Sequence changes in a nanobody designed against archaeal Gar1

The target is the archaeal H/ACA RNA-protein complex protein Gar1.

Target sequence: MKIGKIISCPGNEIVASLRLSEKSLDIKTAKKLYGKPVFKNSKSRSAIGKISNVIGRVDEPYLVITQPKGKKISLQYKNELINKSIYVKWSEK

Starting nanobody, numbered sequentially along the chain: QVQLVESGGGLVQPGRSLRLSCAASGYTGGFLQMAWYRQAPGKQRELVASINILGRTNYADSVKGRFTISRDNGKNTVYLQMNSLKPEDTAVYYCNVGGRDYWGQGTQVTVSS

Predicted starting complex, target first:
Amino acid sequence: MKIGKIISCPGNEIVASLRLSEKSLDIKTAKKLYGKPVFKNSKSRSAIGKISNVIGRVDEPYLVITQPKGKKISLQYKNELINKSIYVKWSEK
Amino acid sequence: QVQLVESGGGLVQPGRSLRLSCAASGYTGGFLQMAWYRQAPGKQRELVASINILGRTNYADSVKGRFTISRDNGKNTVYLQMNSLKPEDTAVYYCNVGGRDYWGQGTQVTVSS
Repeated sequence: MKIGKIISCPGNEIVASLRLSEKSLDIKTAKKLYGKPVFKNSKSRSAIGKISNVIGRVDEPYLVITQPKGKKISLQYKNELINKSIYVKWSEK
Repeated sequence: QVQLVESGGGLVQPGRSLRLSCAASGYTGGFLQMAWYRQAPGKQRELVASINILGRTNYADSVKGRFTISRDNGKNTVYLQMNSLKPEDTAVYYCNVGGRDYWGQGTQVTVSS
């Protein structure tokens, strides 16, 4: 399920906008986002990272995505990620 | 539109306590993350403590056990209780909400004998 788009990759983090179906992100949905694996497309078997934080205003949320093994993100890979849509497997819960 | 008002800084002796407050106005919704940063002269701004909307906290190693972050979601306010203050805690303390672009003007904390 597409949930947002990568907007920046500061340091070793990936930051994405979160698409909202309502005016604001509710606390129940925010809780379910923490720790979820994130994918570059709906068919990928390899996550680009996990959601480590949800930040911003409740009506304009962002996801912070980090790799579990602490891998560095190369500048070339950052350029490939920017503006890409991101996906989660929401139905697994 | 979002304005942050920090308070509670000052000059104190080592071993004493201070409580910082930061109230956000100009937005009636909530913030997913609130945090305190600090910057000493000649140093980079560093995270001191953060708290998310679920109440989960993170602390810099240098303040663990001495500082406590808390928030009042109904008032869009974040607090920092600073106990057992050391001269090394001397810095300007900045409130940050939303994890990005909303910063306070800073409040000076000076710990000196």

All structures and effects described here come from a prediction model, not from measurement, and may not reflect real binding.

Trial 1 applies p.Tyr27Arg and p.Gly98Asp to the parent sequence, the best binder so far. In CDR1, Tyr27 lies against target Arg57 and hydrogen-bonds to target Asp59; in CDR3, Gly98 makes a backbone hydrogen bond with target Gly56. The variant shows a large loss in predicted affinity and is dropped. It has no reliable pose, but arginine may be repelled by target Arg57, and aspartate may crowd the backbone pairing.

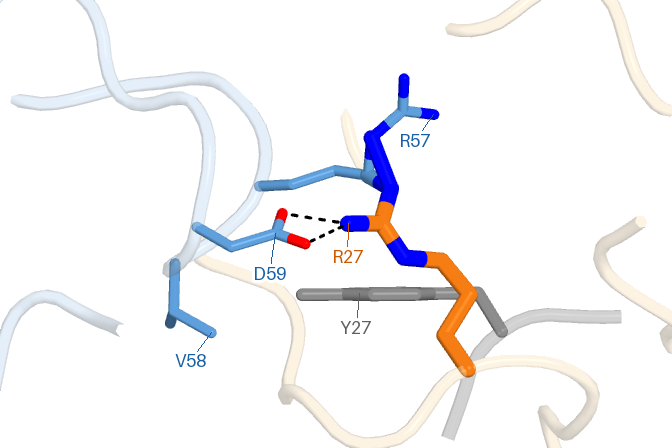
Change p.Tyr27Arg near target Arg57 and Asp59, with the old side chain gray, the new one orange and target residues blue. Here and below, any dashes link polar atoms that lie close in one sampled model; the text goes by what most predictions agree on, which may be fewer bonds.

Trial 2 combines p.Leu32Phe, p.Arg56Leu and p.Arg100Leu. Binder Leu32 sits among target Leu25, Val54 to Gly56, Val58 and Pro61, binder Arg56 has no stable partner, and binder Arg100 touches target Tyr62. Scored against the target, the variant loses predicted affinity and is discarded. Phe32 additionally reaches target Ala30 and Arg57, and Leu100 keeps target Tyr62, but binder Tyr102 leaves Arg57. These contacts do not single out a cause.

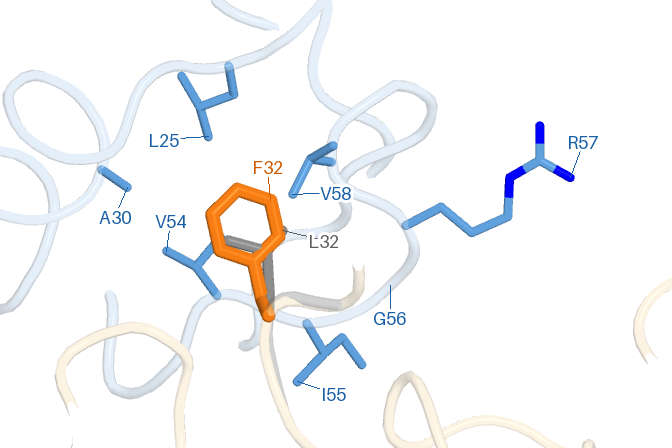
Change p.Leu32Phe among target Leu25, Ala30 and Val54 to Val58.

Trial 3 tests p.Tyr27Val and p.Gly98Ser, at the positions facing target Arg57 and Asp59, and target Gly56, respectively. Owing to these changes, the modelled complex weakens, and the parent sequence stays. Ser98 preserves the backbone bond, but Val27 loses target Asp59 and binder Tyr102 loses target Arg57. Valine's short reach and lack of a hydroxyl probably contribute.

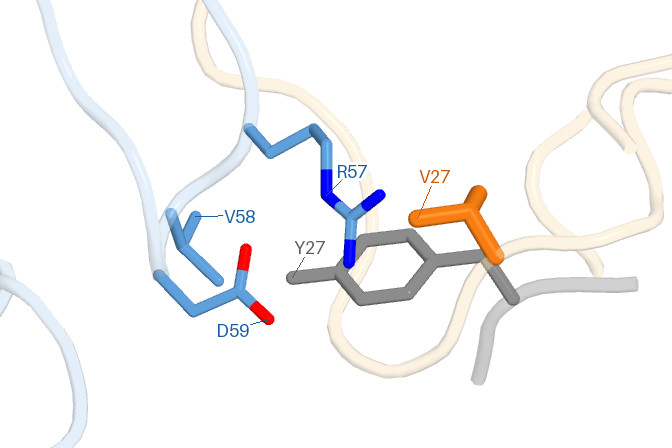
Change p.Tyr27Val beside target Arg57, Val58 and Asp59.

Trial 4 introduces p.Gly30Phe, p.Gln33Asp and p.Ile53Leu. Binder Gly30 pairs its backbone with target Val58, Gln33 hydrogen-bonds to target Asn53 and touches Ile55, and Ile53 in CDR2 meets target Ile27. The variant is expected to bind more strongly and becomes the parent sequence. Phe30 keeps the backbone bond and covers target Ile27 and Val58, while Leu53 spreads over target Ile27, Ala30, Lys31 and Tyr34. Asp33 trades its Asn53 bond for one to the target Gly56 backbone. Binder Tyr102 gains a hydrogen bond to target Arg57, although Leu32 loses target Leu25. Burial of more nonpolar surface around the target helix is a plausible reason, but the changes cannot be credited separately.

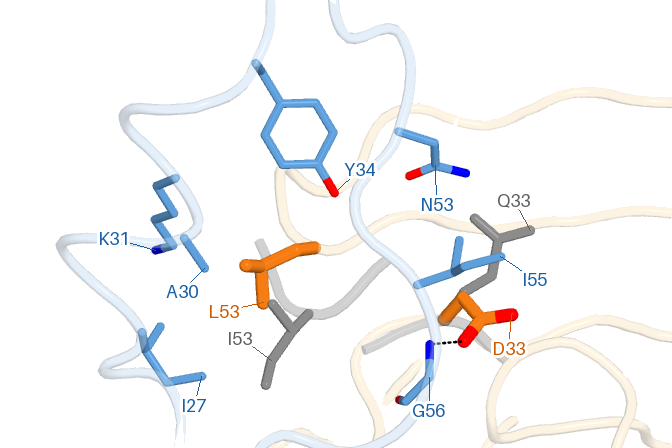
Changes p.Ile53Leu and p.Gln33Asp with target Ile27, Ala30, Lys31, Tyr34, Ile55 and Gly56.

Trial 5 makes p.Asn52Asp and p.Gly99Tyr. Binder Asn52 now only grazes target Tyr34 and Asn53, and Gly99 only grazes target Ile55 and Gly56. The variant is predicted to be a better binder than the parent sequence and replaces it. Asp52 remains marginal, whereas Tyr99 rests on target Val15, Ile55 and Tyr62. Binder Arg56 also settles against target Tyr34 and hydrogen-bonds to the target Ser52 backbone. The new ring probably helps by covering a hydrophobic strand surface that glycine leaves open.

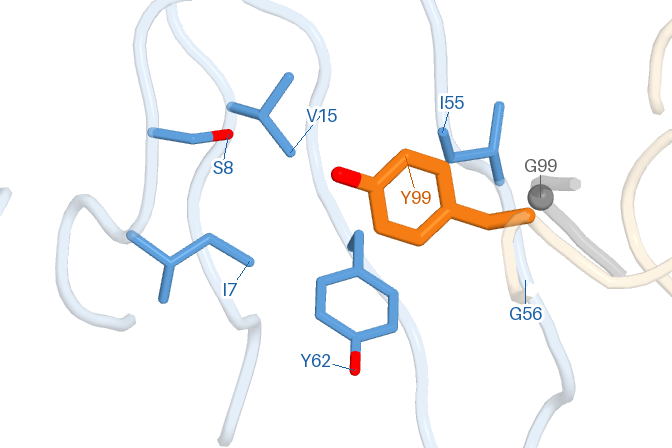
Change p.Gly99Tyr near target Ile7, Val15, Ile55 and Tyr62.

Trial 6 pairs p.Gly98Phe with p.Arg100Tyr. At this stage binder Gly98 makes little contact with target Gly56 and Arg57, and Arg100 forms a salt bridge with target Glu60. Predicted affinity rises, and both changes are carried forward. Phe98 takes over target Ile55 from binder Tyr99, and binder Val97 meets target Gly56. Tyr100 lies against target Gly56, Arg57 and Tyr62 and hydrogen-bonds to the Glu60 backbone. Together, the rings appear to offer more than the salt bridge does.

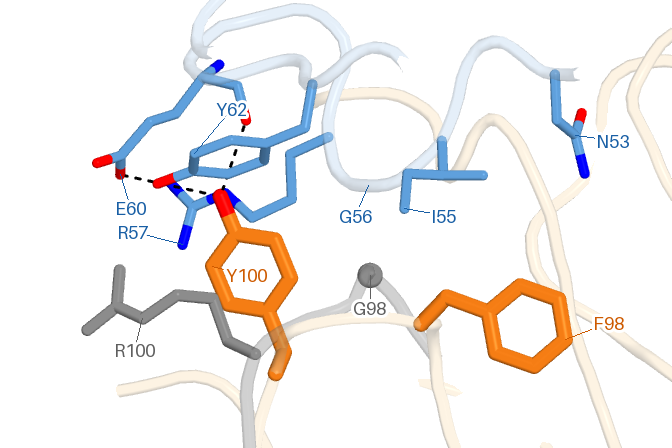
Changes p.Arg100Tyr and p.Gly98Phe with target Ile55, Gly56, Arg57, Glu60 and Tyr62.

Trial 7 tests p.Phe98Trp and p.Tyr99Phe. Binder Phe98 covers target Ile55, and Tyr99 now spans target Ile7, Val15 and Tyr62. Against the target, the variant shows a computed loss in affinity and is set aside. Trp98 finds no new partner, and Phe99 loses target Val15. Either the added bulk or the missing hydroxyl could be responsible.

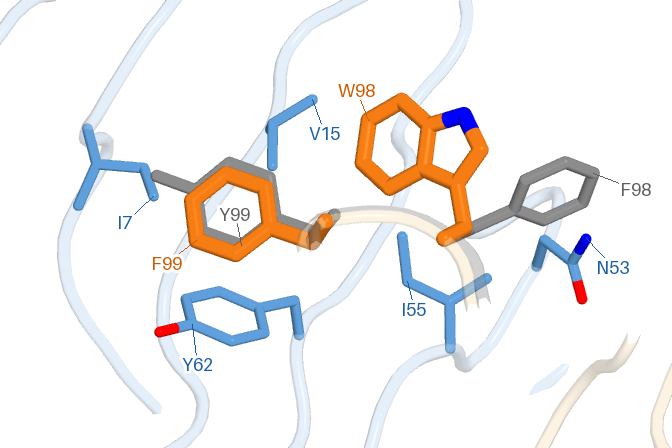
Changes p.Tyr99Phe and p.Phe98Trp near target Ile7, Val15, Ile55 and Tyr62.

Trial 8 combines p.Tyr99Phe, on the same patch, with p.Phe31Trp, where the old ring leans on target Arg57. With these changes the complex is predicted to weaken greatly, and neither is kept. Both new residues retain their partners, while binder Tyr102 no longer lies against target Arg57. The larger Trp31 may disturb the rings around that arginine, but the contacts do not explain the size of the loss.

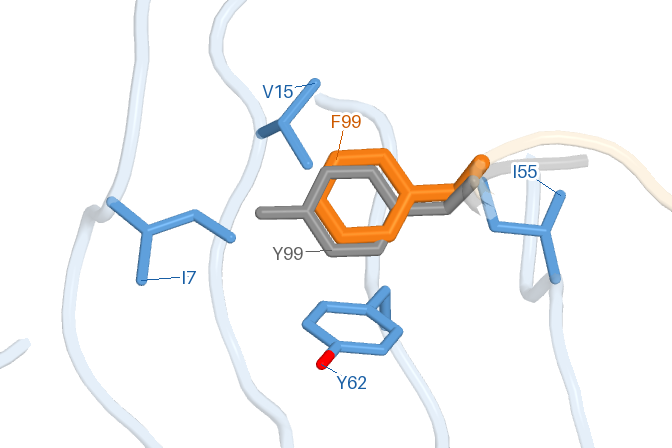
Change p.Tyr99Phe beside target Ile7, Val15, Ile55 and Tyr62.

Trial 9 introduces p.Tyr27Asn, p.Leu32Gly and p.Tyr100Glu. Both tyrosines flank target Arg57, and binder Leu32 contacts target Val54 to Val58 and Pro61, pairing its backbone with Gly56. The variant is expected to bind far more weakly than the parent sequence, which stands. The pose shifts: Asn27 has no stable partner, Glu100 only brushes target Gly56, Gly32 bonds to target Val54 instead, and binder Phe30 leaves target Ile27 and Val58. The removed side chains probably hold the backbone pairing in register.

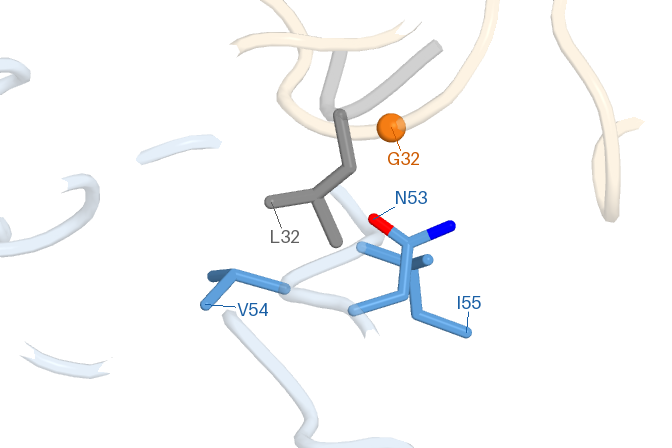
Change p.Leu32Gly near target Asn53, Val54 and Ile55, with the parent binder superimposed on the variant's pose.

Trial 10 makes p.Phe30Leu, p.Leu32Arg and p.Asp52Ser. Binder Phe30 covers target Ile27 and Val58, Leu32 occupies the hydrophobic site by target Val54, and Asp52 skims target Tyr34 and Asn53. The variant is predicted to be a much worse binder and is rejected. Its placement is uncertain, but burying a charge at binder position 32 is a likely cost.

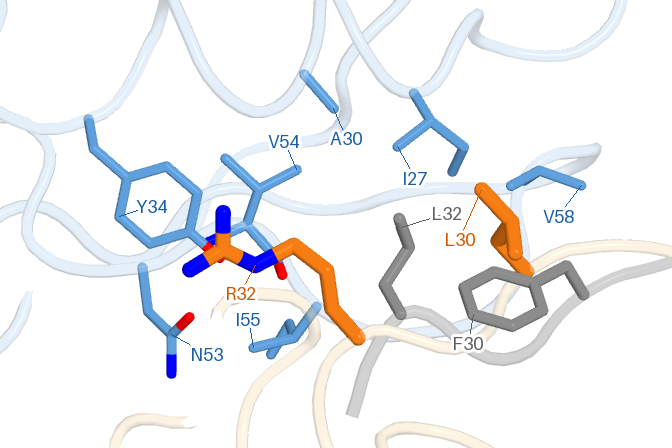
Changes p.Leu32Arg and p.Phe30Leu near target Ile27, Val54 and Val58, superimposed on the parent pose.

Trial 11 tests p.Phe31Leu and p.Leu53Phe. Binder Phe31 touches target Arg57, and Leu53 lies along the target helix from Ile27 to Lys31 and against Tyr34. Predicted affinity falls sharply, leaving the parent sequence in place. Leu31 keeps target Arg57, but Phe53 exchanges target Ile27 and Tyr34 for Val54. Despite new hydrogen bonds elsewhere, binder Leu32 loses target Arg57 and Pro61. The rigid ring may fit the helix poorly and displace neighboring residues.

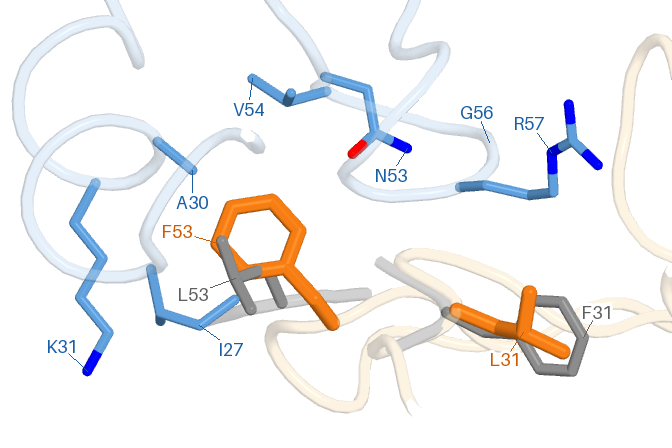
Changes p.Leu53Phe and p.Phe31Leu with target Ile27, Ala30, Lys31, Val54 and Arg57.

Trial 12 combines p.Tyr27Phe, p.Leu53Glu and p.Val97Pro. The old residues contact, respectively, target Arg57 and Asp59, the target helix, and target Gly56. Scored against the target, the variant shows a large predicted loss in affinity and is dropped. No dependable complex emerges. The missing hydroxyl, a charge on a largely nonpolar patch and a proline-constrained backbone could each contribute.

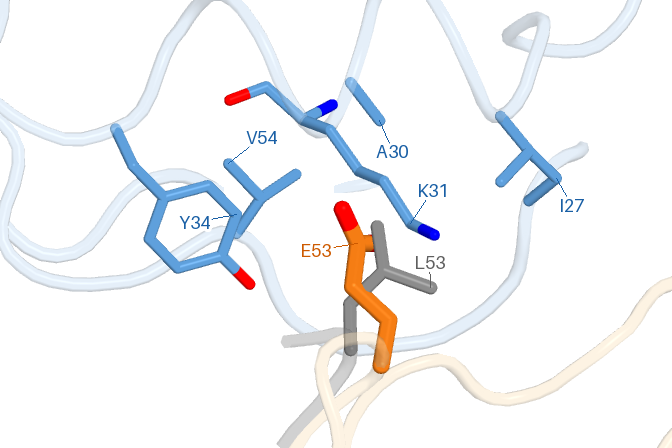
Change p.Leu53Glu near target Ile27, Ala30, Lys31 and Tyr34, superimposed on the parent pose.

Trial 13 introduces p.Tyr27Trp and p.Leu54Asp. Binder Tyr27 bonds to target Asp59, and Leu54 rests against target Lys31 and Tyr34. Owing to this pair, the modelled complex weakens markedly, and the parent sequence stays. The pose is unresolved. Tryptophan may not reproduce the bond to Asp59, and aspartate gives up nonpolar contact that a possible attraction to Lys31 may not repay.

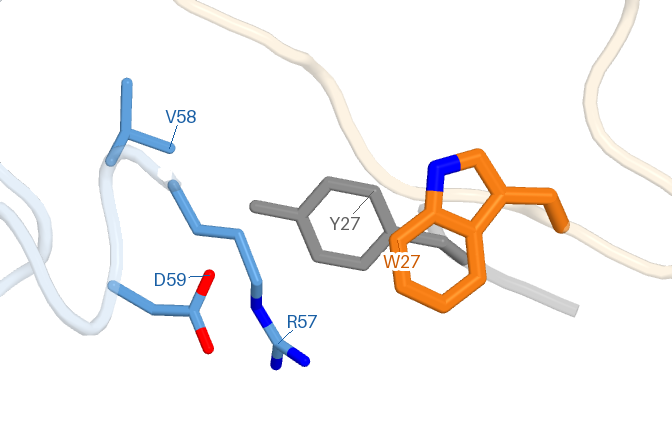
Change p.Tyr27Trp beside target Arg57 and Asp59, superimposed on the parent pose.

Trial 14 makes p.Leu53Lys and p.Leu54Arg, replacing leucines that both contact target Lys31 and Tyr34. Much weaker binding is expected, and the variant is discarded. The model cannot place it reliably. Both positive side chains would face target Lys31, suggesting repulsion as well as lost hydrophobic contact.

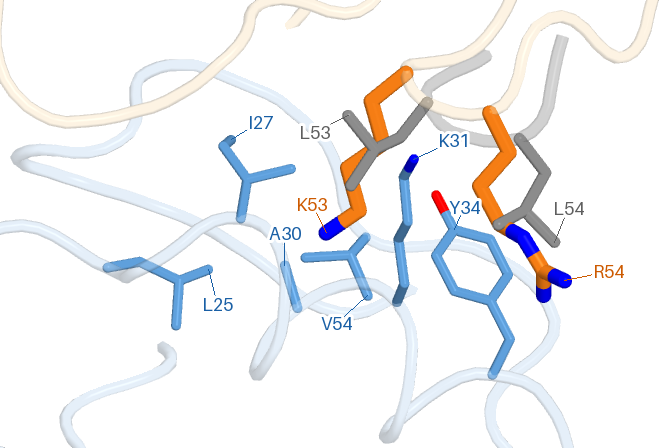
Changes p.Leu53Lys and p.Leu54Arg near target Ile27, Lys31 and Tyr34, superimposed on the parent pose.

Trial 15 tests p.Leu32Phe, p.Leu53Phe and p.Tyr100Phe. The leucines contact the target's Val54 region and helix, and Tyr100 bonds to the target Glu60 backbone. The variant is predicted to be a far worse binder than the parent sequence and is not kept. Phe32 extends to target Leu25, Ile27 and Ala30, but Phe53 again loses target Ile27 and Tyr34. Phe100 has no stable contact, and binder Tyr102 releases target Arg57. The rings at 32 and 53 may crowd each other, and the Tyr100 hydroxyl may be needed to anchor its ring.

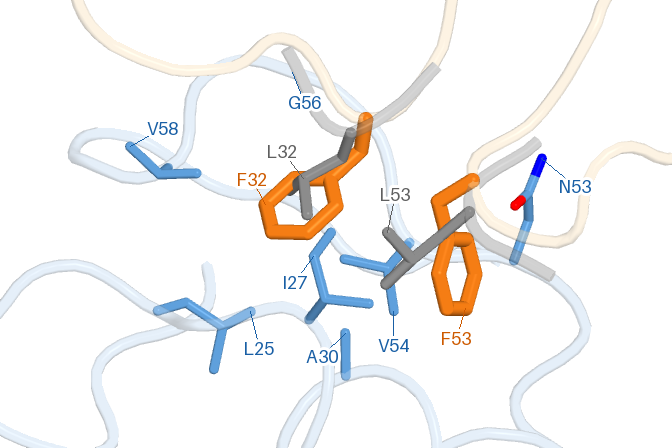
Changes p.Leu32Phe and p.Leu53Phe among target Leu25, Ile27, Ala30, Val54 and Val58.

Trial 16 pairs p.Phe30Leu with p.Leu32Trp, at binder residues that both touch target Val58. The result is a large drop in predicted affinity, and the parent sequence stands. Leu30 retains only its backbone bond. Trp32 reaches target Ile27 and Ala30, which binder Leu53 loses, so its bulk seems to displace existing contacts.

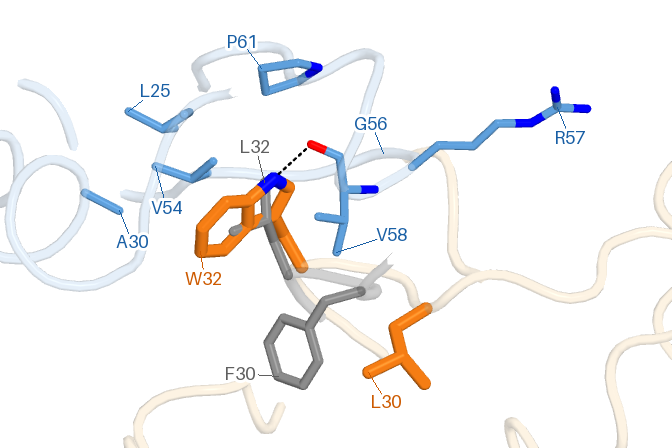
Changes p.Leu32Trp and p.Phe30Leu near target Leu25, Ala30, Val54, Val58 and Pro61.

Trial 17 makes p.Arg56Gln and p.Tyr100Gln. Binder Arg56 contacts target Tyr34 and Ser52, and Tyr100 contacts target Gly56, Arg57, Glu60 and Tyr62. Computed affinity for the target declines, and the variant is dropped. Gln56 has no stable partner, Gln100 only grazes target Tyr62, and binder Tyr99 moves from target Ile7 and Tyr62 to Ile55. Glutamine probably lacks the reach and flat surface of the residues it replaces.

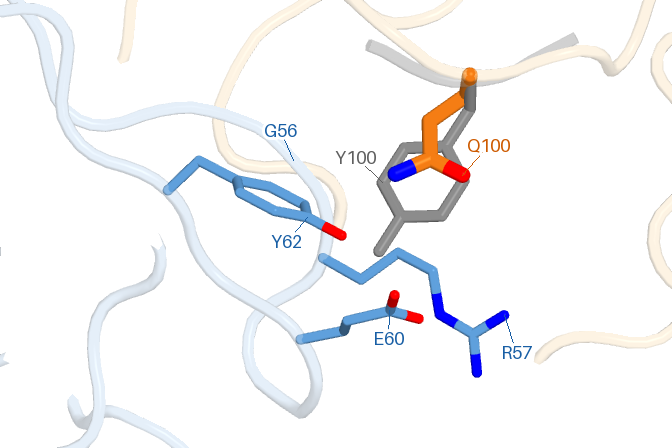
Change p.Tyr100Gln near target Gly56, Arg57, Glu60 and Tyr62.

The best design is the trial 6 variant, which also carries the changes from trials 4 and 5. Its interface is modelled with confidence, and it is predicted to bind far better than the starting nanobody.

Final sequence: QVQLVESGGGLVQPGRSLRLSCAASGYTGFFLDMAWYRQAPGKQRELVASIDLLGRTNYADSVKGRFTISRDNGKNTVYLQMNSLKPEDTAVYYCNVFYYDYWGQGTQVTVSS

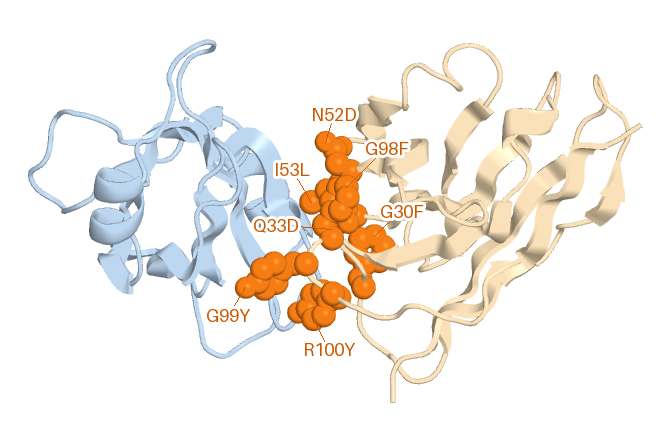
The final complex, with the target pale blue, the binder pale orange and side chains that differ from the start shown as orange spheres.

For this target, the predictions favor backbone pairing of binder positions 30 and 32 with target Val58 and Gly56, surrounded by well-fitted nonpolar side chains. Leucine suits binder position 32, with aspartate beside it at 33. Phe30, Leu53 and Leu54 cover the target helix and Tyr34, supported by binder Arg56, while Phe98 and Tyr99 cover target Ile55, Ile7, Val15 and Tyr62. Around target Arg57, the favored binder residues are Phe31 and tyrosines at 27, 100 and 102, which supply both rings and hydrogen bonds.

The predictions disfavor charges at binder positions 32, 53 and 54, rings at 32 and 53, glycine at 32, leucine at 30, tryptophan at 31 or 98, and replacement of the tyrosines at 27, 99 and 100. Every trial combines changes, so these preferences for individual positions remain inferences.